Designing a minibinder against a Streptomyces DUF664 protein

The target was a DUF664 domain-containing protein from Streptomyces, and the sequence used here may represent just one domain of it.

Target sequence: MLEAWLDFHRATLALKCSGLNDDQLRLAAASPSSMTLLGLVQHLTEVERNWFQRVFAGQDVPPVFGENNIDGYVLRPDRGLDEALAVWQAEVARGRELIADASLEYARHNGHADLIREQIDGVTGA

The site was a mostly helical surface, with aromatic and aliphatic side chains interspersed among polar ones. Facing it was a 64-residue minibinder with three helices.

Starting binder sequence: SVKIYAPAAAYYLVALYPPDEEAFKELNKDFNKLLKLIFEGGLSDEEIEKETLKFMEKIEKKYQ

At the start, the binder's first helix lay against target residues including W5, L6, W51 and F52. Its second helix ran along the target from A113 to T124, and its third met the target's N-terminal end. All structures and outcomes described here were computed from models of the interface, with nothing measured in the lab. Each mutant was made from the best design so far and compared with it.

Mutant 1. A9F enlarged a first-helix alanine that sat against target L2 and W5. The change was evaluated for its predicted effect on binding, and the call was unfavorable, so alanine stayed. The mutant could not be placed reliably on the target, perhaps because a phenyl ring needed more room than this spot offered.

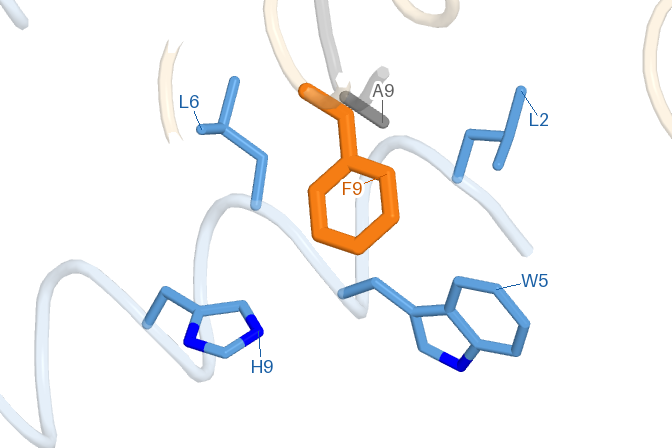
A9F beside target L2, W5, L6 and H9, with the old side chain in gray, the new one in orange and the target's residues in blue. These views use one predicted model apiece and draw its polar contacts as dashes; the discussion ignores those that don't recur across predictions.

Mutant 2. F24M replaced a second-helix ring that rested on target V123 and T124. The predicted verdict was essentially unchanged binding, and the change was not kept. Methionine only grazed T124, but binder N28 gained a hydrogen bond to that same target residue, which may have offset the lost packing.

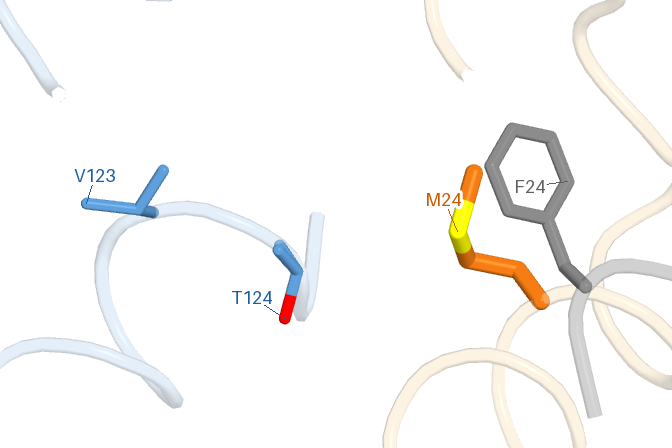
F24M with target V123 and T124.

Mutant 3. Y12R exchanged a first-helix tyrosine that touched target W5, L6, L44 and E48 and hydrogen-bonded to W88. With this change, the binder's modelled hold stayed about the same, and tyrosine remained. Arginine lay along target W5, H9 and L44, while binder A15 gained a backbone hydrogen bond to target H43 and contact with V47. The long side chain and its neighbors may together have compensated for the ring.

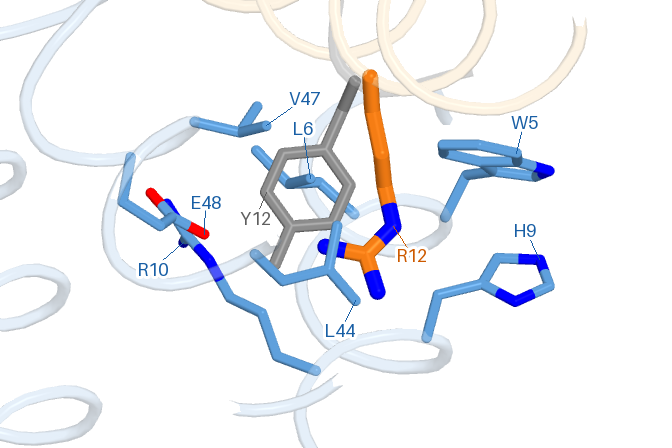
Y12R among target W5, L6, H9, L44 and E48.

Mutant 4. F39I altered a second-helix phenylalanine that leaned on target A113 and I116. The binder ended up with about the same predicted binding, so the change was set aside. Isoleucine still reached target A113 and met R117 in place of I116, suggesting that either hydrophobic shape could serve in this pose.

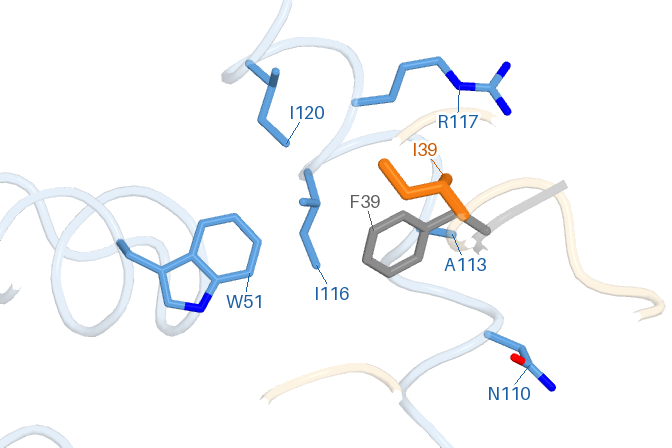
F39I near target A113, I116, R117 and I120.

Mutant 5. N28D put a negative charge on a second-helix position that touched target I120. For this mutant, binding was predicted to persist much as before, and asparagine stayed. Aspartate made no lasting contact with the target, so the original contact probably contributed little.

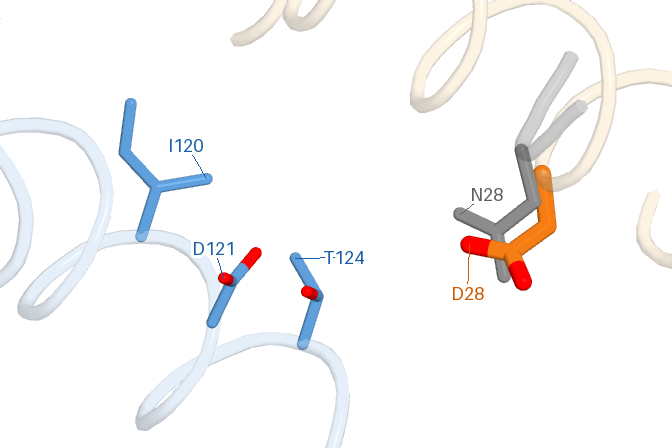
N28D with target I120, D121 and T124.

Mutant 6. E49F swapped a third-helix glutamate, which lay against target L2, for an aromatic residue. The computed call on binding was neutral, and the change was dropped. Phenylalanine covered target M1 as well as L2, while binder Y5 gained contact with L2 and binder A9 lost it. Extra hydrophobic surface at this end of the target seemed to bring no net benefit.

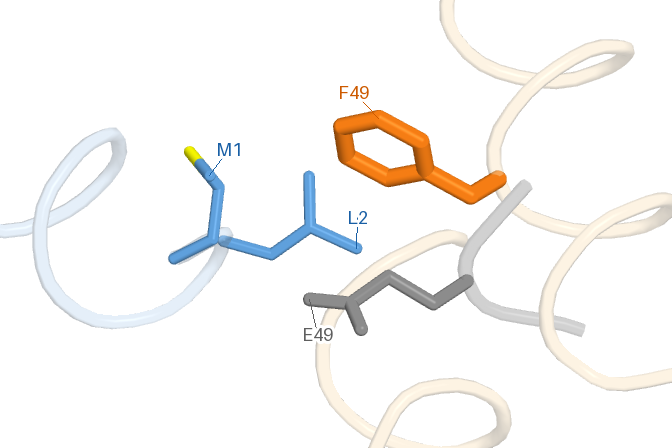
E49F beside target M1 and L2.

Mutant 7. Y11E replaced a first-helix tyrosine nestled among target V47, W51, I120 and V123. The predicted verdict was greatly improved binding, and this became the best design so far. Glutamate kept the V47 contact and formed a hydrogen bond to target W51. The pose also shifted, bringing binder I4 and Y5 against target F52. A carboxylate can accept a hydrogen bond from tryptophan's ring NH, and that pairing, along with the removal of a bulky ring, plausibly let the helix seat better.

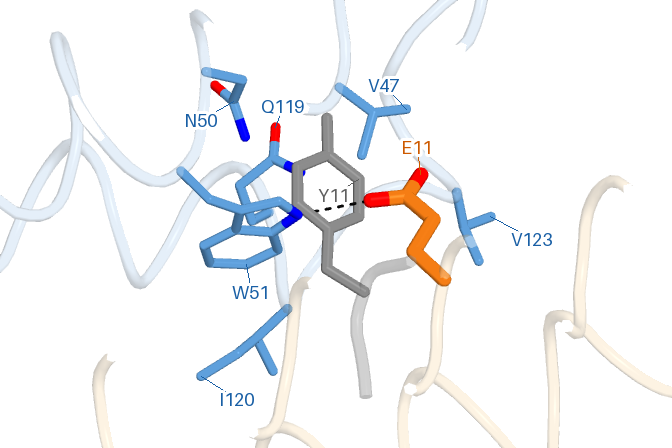
Y11E among target V47, W51, I120 and V123.

Mutant 8. A8R introduced a long, charged side chain where a first-helix alanine was tucked against target L6, W51 and F52. With it, the predicted hold loosened sharply, and alanine was retained. No dependable bound arrangement emerged. A hydrophobic recess that suited a methyl group probably could not accommodate arginine's size or charge.

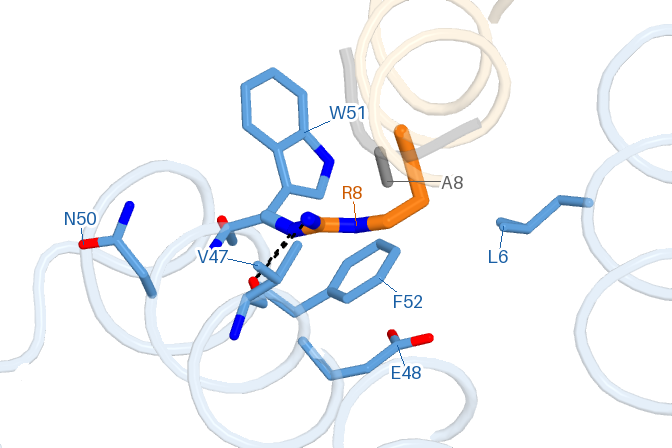
A8R with target L6, E48, W51 and F52.

Mutant 9. P18A/E60I changed a loop proline, whose backbone hydrogen-bonded to target S31, and a third-helix glutamate that only brushed target W5 and H9. The binder ended up binding better in the prediction, and both changes were carried forward. A18 had no persistent target contact, whereas I60 settled against target W5. Binder A9 also gained a backbone hydrogen bond to target H9, and binder L16 touched that histidine. Isoleucine is a natural partner for a tryptophan face, but neither change was tested alone, so the credit could not be assigned.

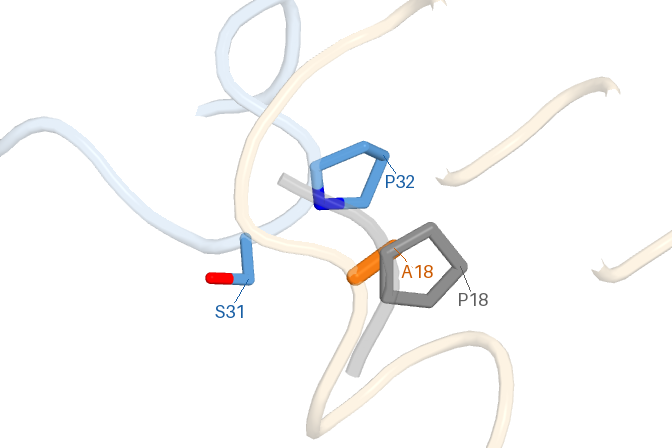
P18A beside target S31 and P32.

Mutant 10. E49A shortened the third-helix glutamate, which now hydrogen-bonded to the backbone of target M1 and touched L2. For this mutant, binding was expected to stay about level, and glutamate remained. Alanine lost the hydrogen bond and scarcely reached L2, implying that neither interaction mattered much.

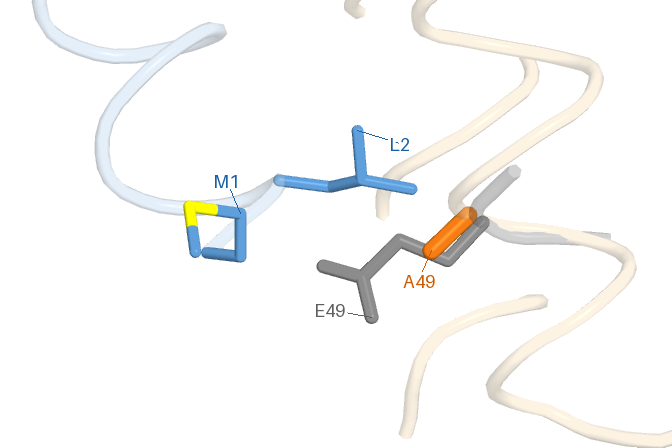
E49A with target M1 and L2.

Mutant 11. Y12K replaced the first-helix tyrosine, by now surrounded by target L6, H9, R10, L44, V47 and E48 and hydrogen-bonded to E48 and W88. The call on predicted binding was strongly unfavorable, so tyrosine stayed. The mutant had no trustworthy placement on the target. Lysine probably could not reproduce the fit of the ring and its hydroxyl. Charge alone was a doubtful explanation, since arginine had been tolerated here, although that was before the pose shifted.

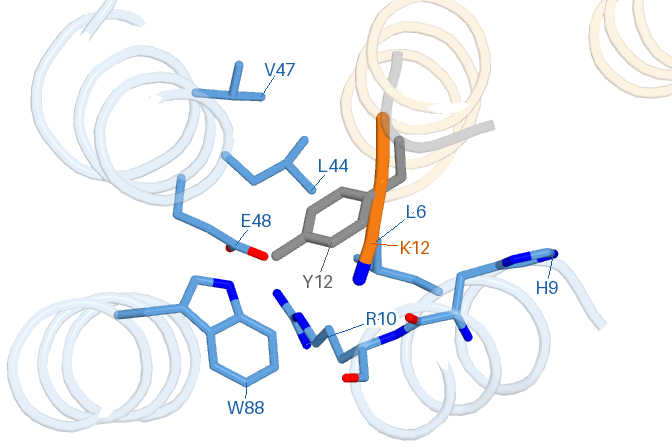
Y12K among target L6, H9, L44, E48 and W88.

Mutant 12. L13T put a smaller, polar residue in place of a first-helix leucine that rested against target H9. The computed verdict was improved binding, and T13 joined the best design so far. Threonine hydrogen-bonded to H9, while the backbone bond from binder A9 to that histidine disappeared. A hydroxyl may have suited the polar imidazole ring better than leucine's hydrocarbon did.

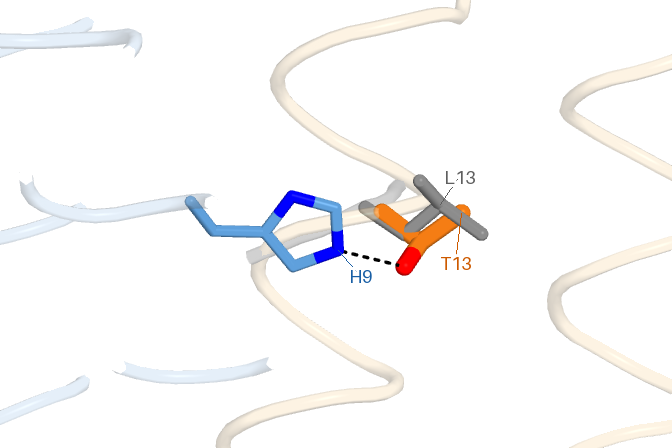
L13T beside target H9, with the old binder laid onto the new pose.

Mutant 13. A6I added bulk to a first-helix alanine that only skimmed target L2. With this change, the modelled hold loosened, and alanine was kept. Isoleucine made fuller contact with L2, and binder Y5 gained a hydrogen bond to target E3. These added contacts did not explain the poorer result.

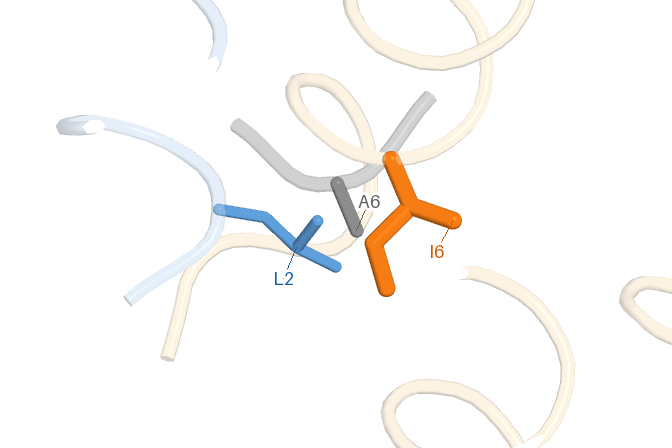
A6I next to target L2.

Mutant 14. E11F returned a ring to the first-helix position where glutamate touched target V47 and hydrogen-bonded to W51. The binder ended up with worse predicted binding, so glutamate stayed. Phenylalanine met target H43, L44 and V47 but could not keep the side-chain bond to W51, and binder I4 and Y5 lost contact with target F52. New hydrogen bonds elsewhere, including one from the backbone of binder I4 to target W51, apparently did not compensate. Both tyrosine and phenylalanine had now ranked below glutamate, pointing to a preference for a slimmer hydrogen-bond acceptor.

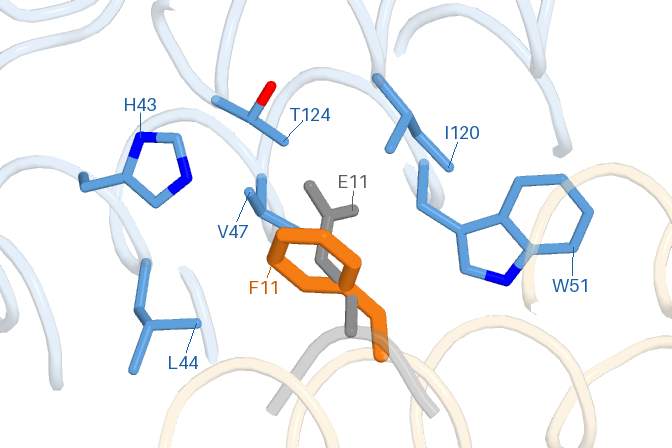
E11F with target H43, L44, V47 and W51.

Mutant 15. P7I/T13G changed two first-helix residues, a proline lying on target W51 and the threonine bonded to target H9. For this mutant, binding was predicted to deteriorate greatly, and neither change was kept. I7 still touched W51, but G13 hardly reached H9. Binder A8 lost its contact with target W51, and binder Y12 its contact with target V47. Glycine removes the hydroxyl and tends to destabilize helices, while isoleucine may have displaced its neighbors, so either or both could have been responsible.

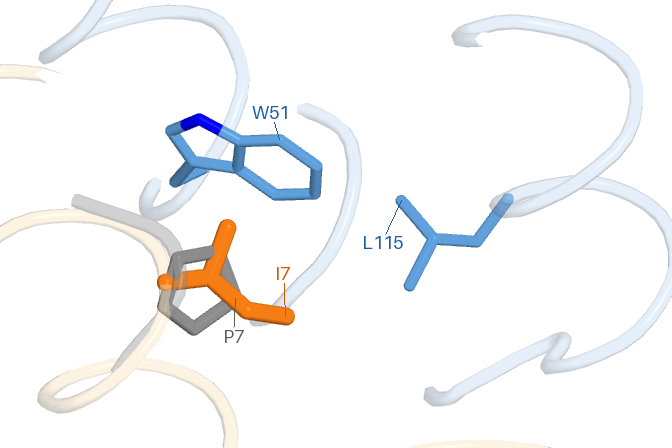
P7I near target W51 and L115.

Mutant 16. N32A trimmed a second-helix asparagine that by this stage had no consistent target contact. Its effect on binding was computed to be neutral, and the change was left out. Alanine met target V123 and T124, while binder F31 and L35 reached target V123 and I120, respectively. Added contact along this stretch seemed to count for little.

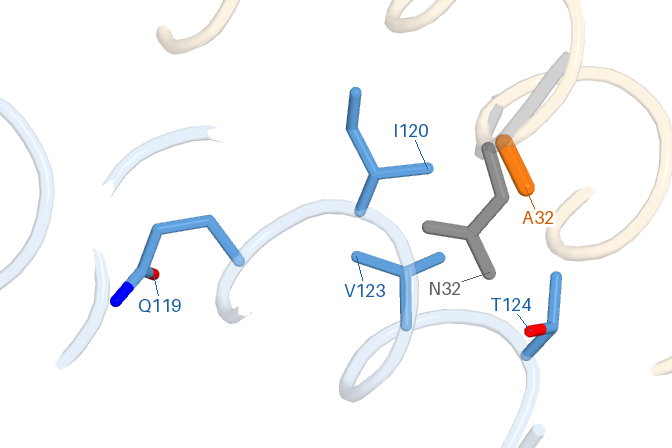
N32A with target Q119, I120, V123 and T124.

Mutant 17. Y12S substituted serine for the first-helix tyrosine that filled the space between target L6, H9, R10, L44 and V47 and bonded to E48 and W88. The predicted verdict was greatly reduced binding, and tyrosine was retained. The binder could not be positioned with any certainty. Serine has a hydroxyl too, but it was probably too short to reach the same partners or fill the pocket.

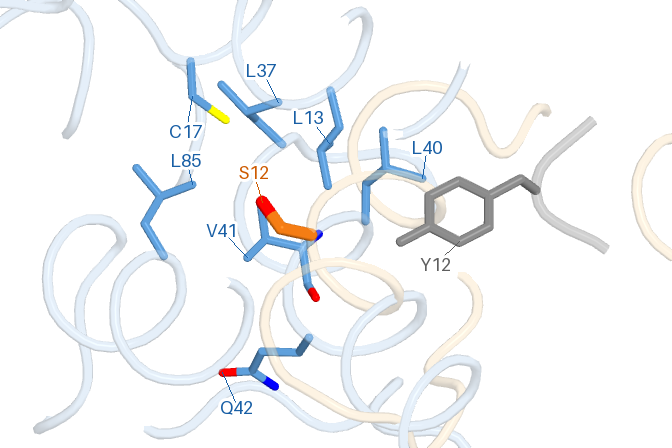
Y12S with the mutant laid onto the earlier design's pose, showing target L13, C17, L37, L40, V41, Q42 and L85.

Mutant 18. E49R reversed the charge of the third-helix residue beside target L2. With it, the predicted hold was about the same, and glutamate stayed. Arginine touched L2 just as glutamate had. Acidic, basic, aromatic and small residues had all fared alike here, suggesting a permissive position at the edge of the interface.

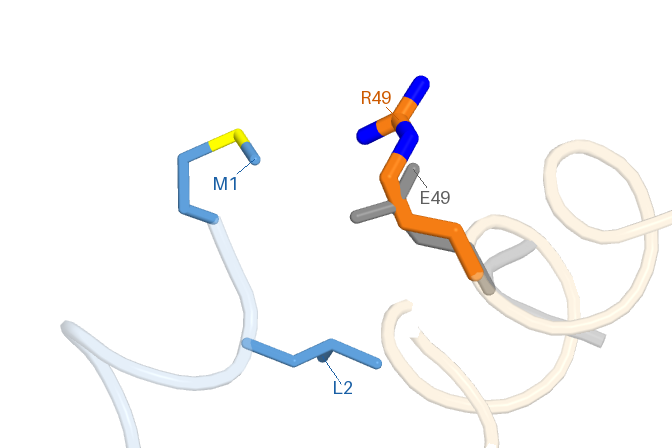
E49R beside target M1 and L2.

Mutant 19. P7V/F24I replaced the first-helix proline on target W51 and the second-helix phenylalanine, which now lay against target H43 and Y73. The binder was predicted to end up binding about as well as before, and the pair was not adopted. V7 kept the W51 contact and I24 met target M35 instead, while binder I4 traded target I99 for W51 and V55. One set of hydrophobic contacts may simply have replaced another, though opposing effects of the two changes could not be excluded.

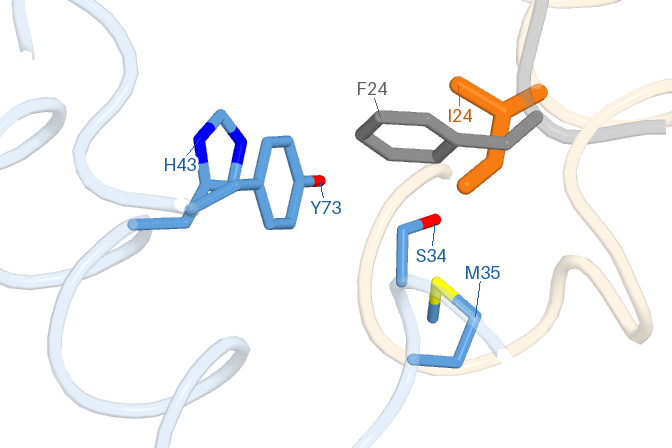
F24I among target S34, M35, H43 and Y73.

The best design overall was mutant 12, which carried Y11E/L13T/P18A/E60I. Its predicted binding was far better than that of the start, and its interface was modelled with confidence.

Final binder sequence: SVKIYAPAAAEYTVALYAPDEEAFKELNKDFNKLLKLIFEGGLSDEEIEKETLKFMEKIIKKYQ

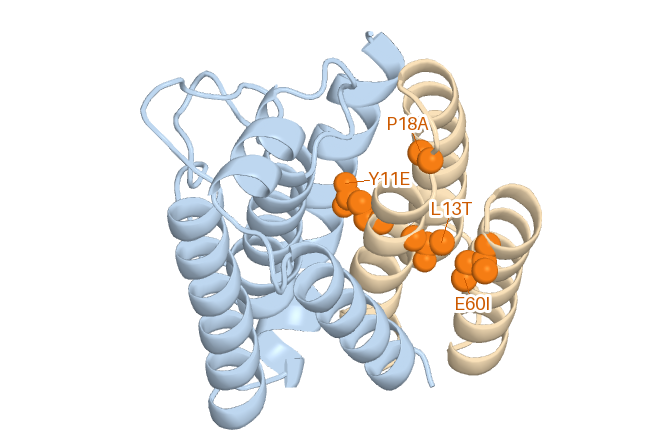
The whole final complex, with the target in pale blue, the binder in pale orange and the side chains that differ from the start as orange spheres.

The predictions favored an interface carried by the binder's first helix, with polar groups matched to particular partners inside a hydrophobic patch. They preferred glutamate at position 11 to bond with target W51, tyrosine at 12 to fill the pocket and reach target E48 and W88, and threonine at 13 to bond with target H9. Alanines at 8 and 9 suited the close approach to the target. Around them, binder I4 and Y5 covered target F52 and I99, though neither was varied.

The other helices supplied hydrophobic support, with binder F31, L35 and F39 against target W51, and binder M56 and I60 against target W5. I60 was favored together with A18 in the loop. The changes tried at binder positions 24, 28, 32, 39 and 49 made little predicted difference. The models argued against bulky replacements at 6, 8 and 9, aromatic rings at 11, lysine or serine at 12, and the P7I/T13G combination. They favored keeping the first helix closely seated and its hydrogen-bond partners in place, since extra contact alone often brought no predicted gain.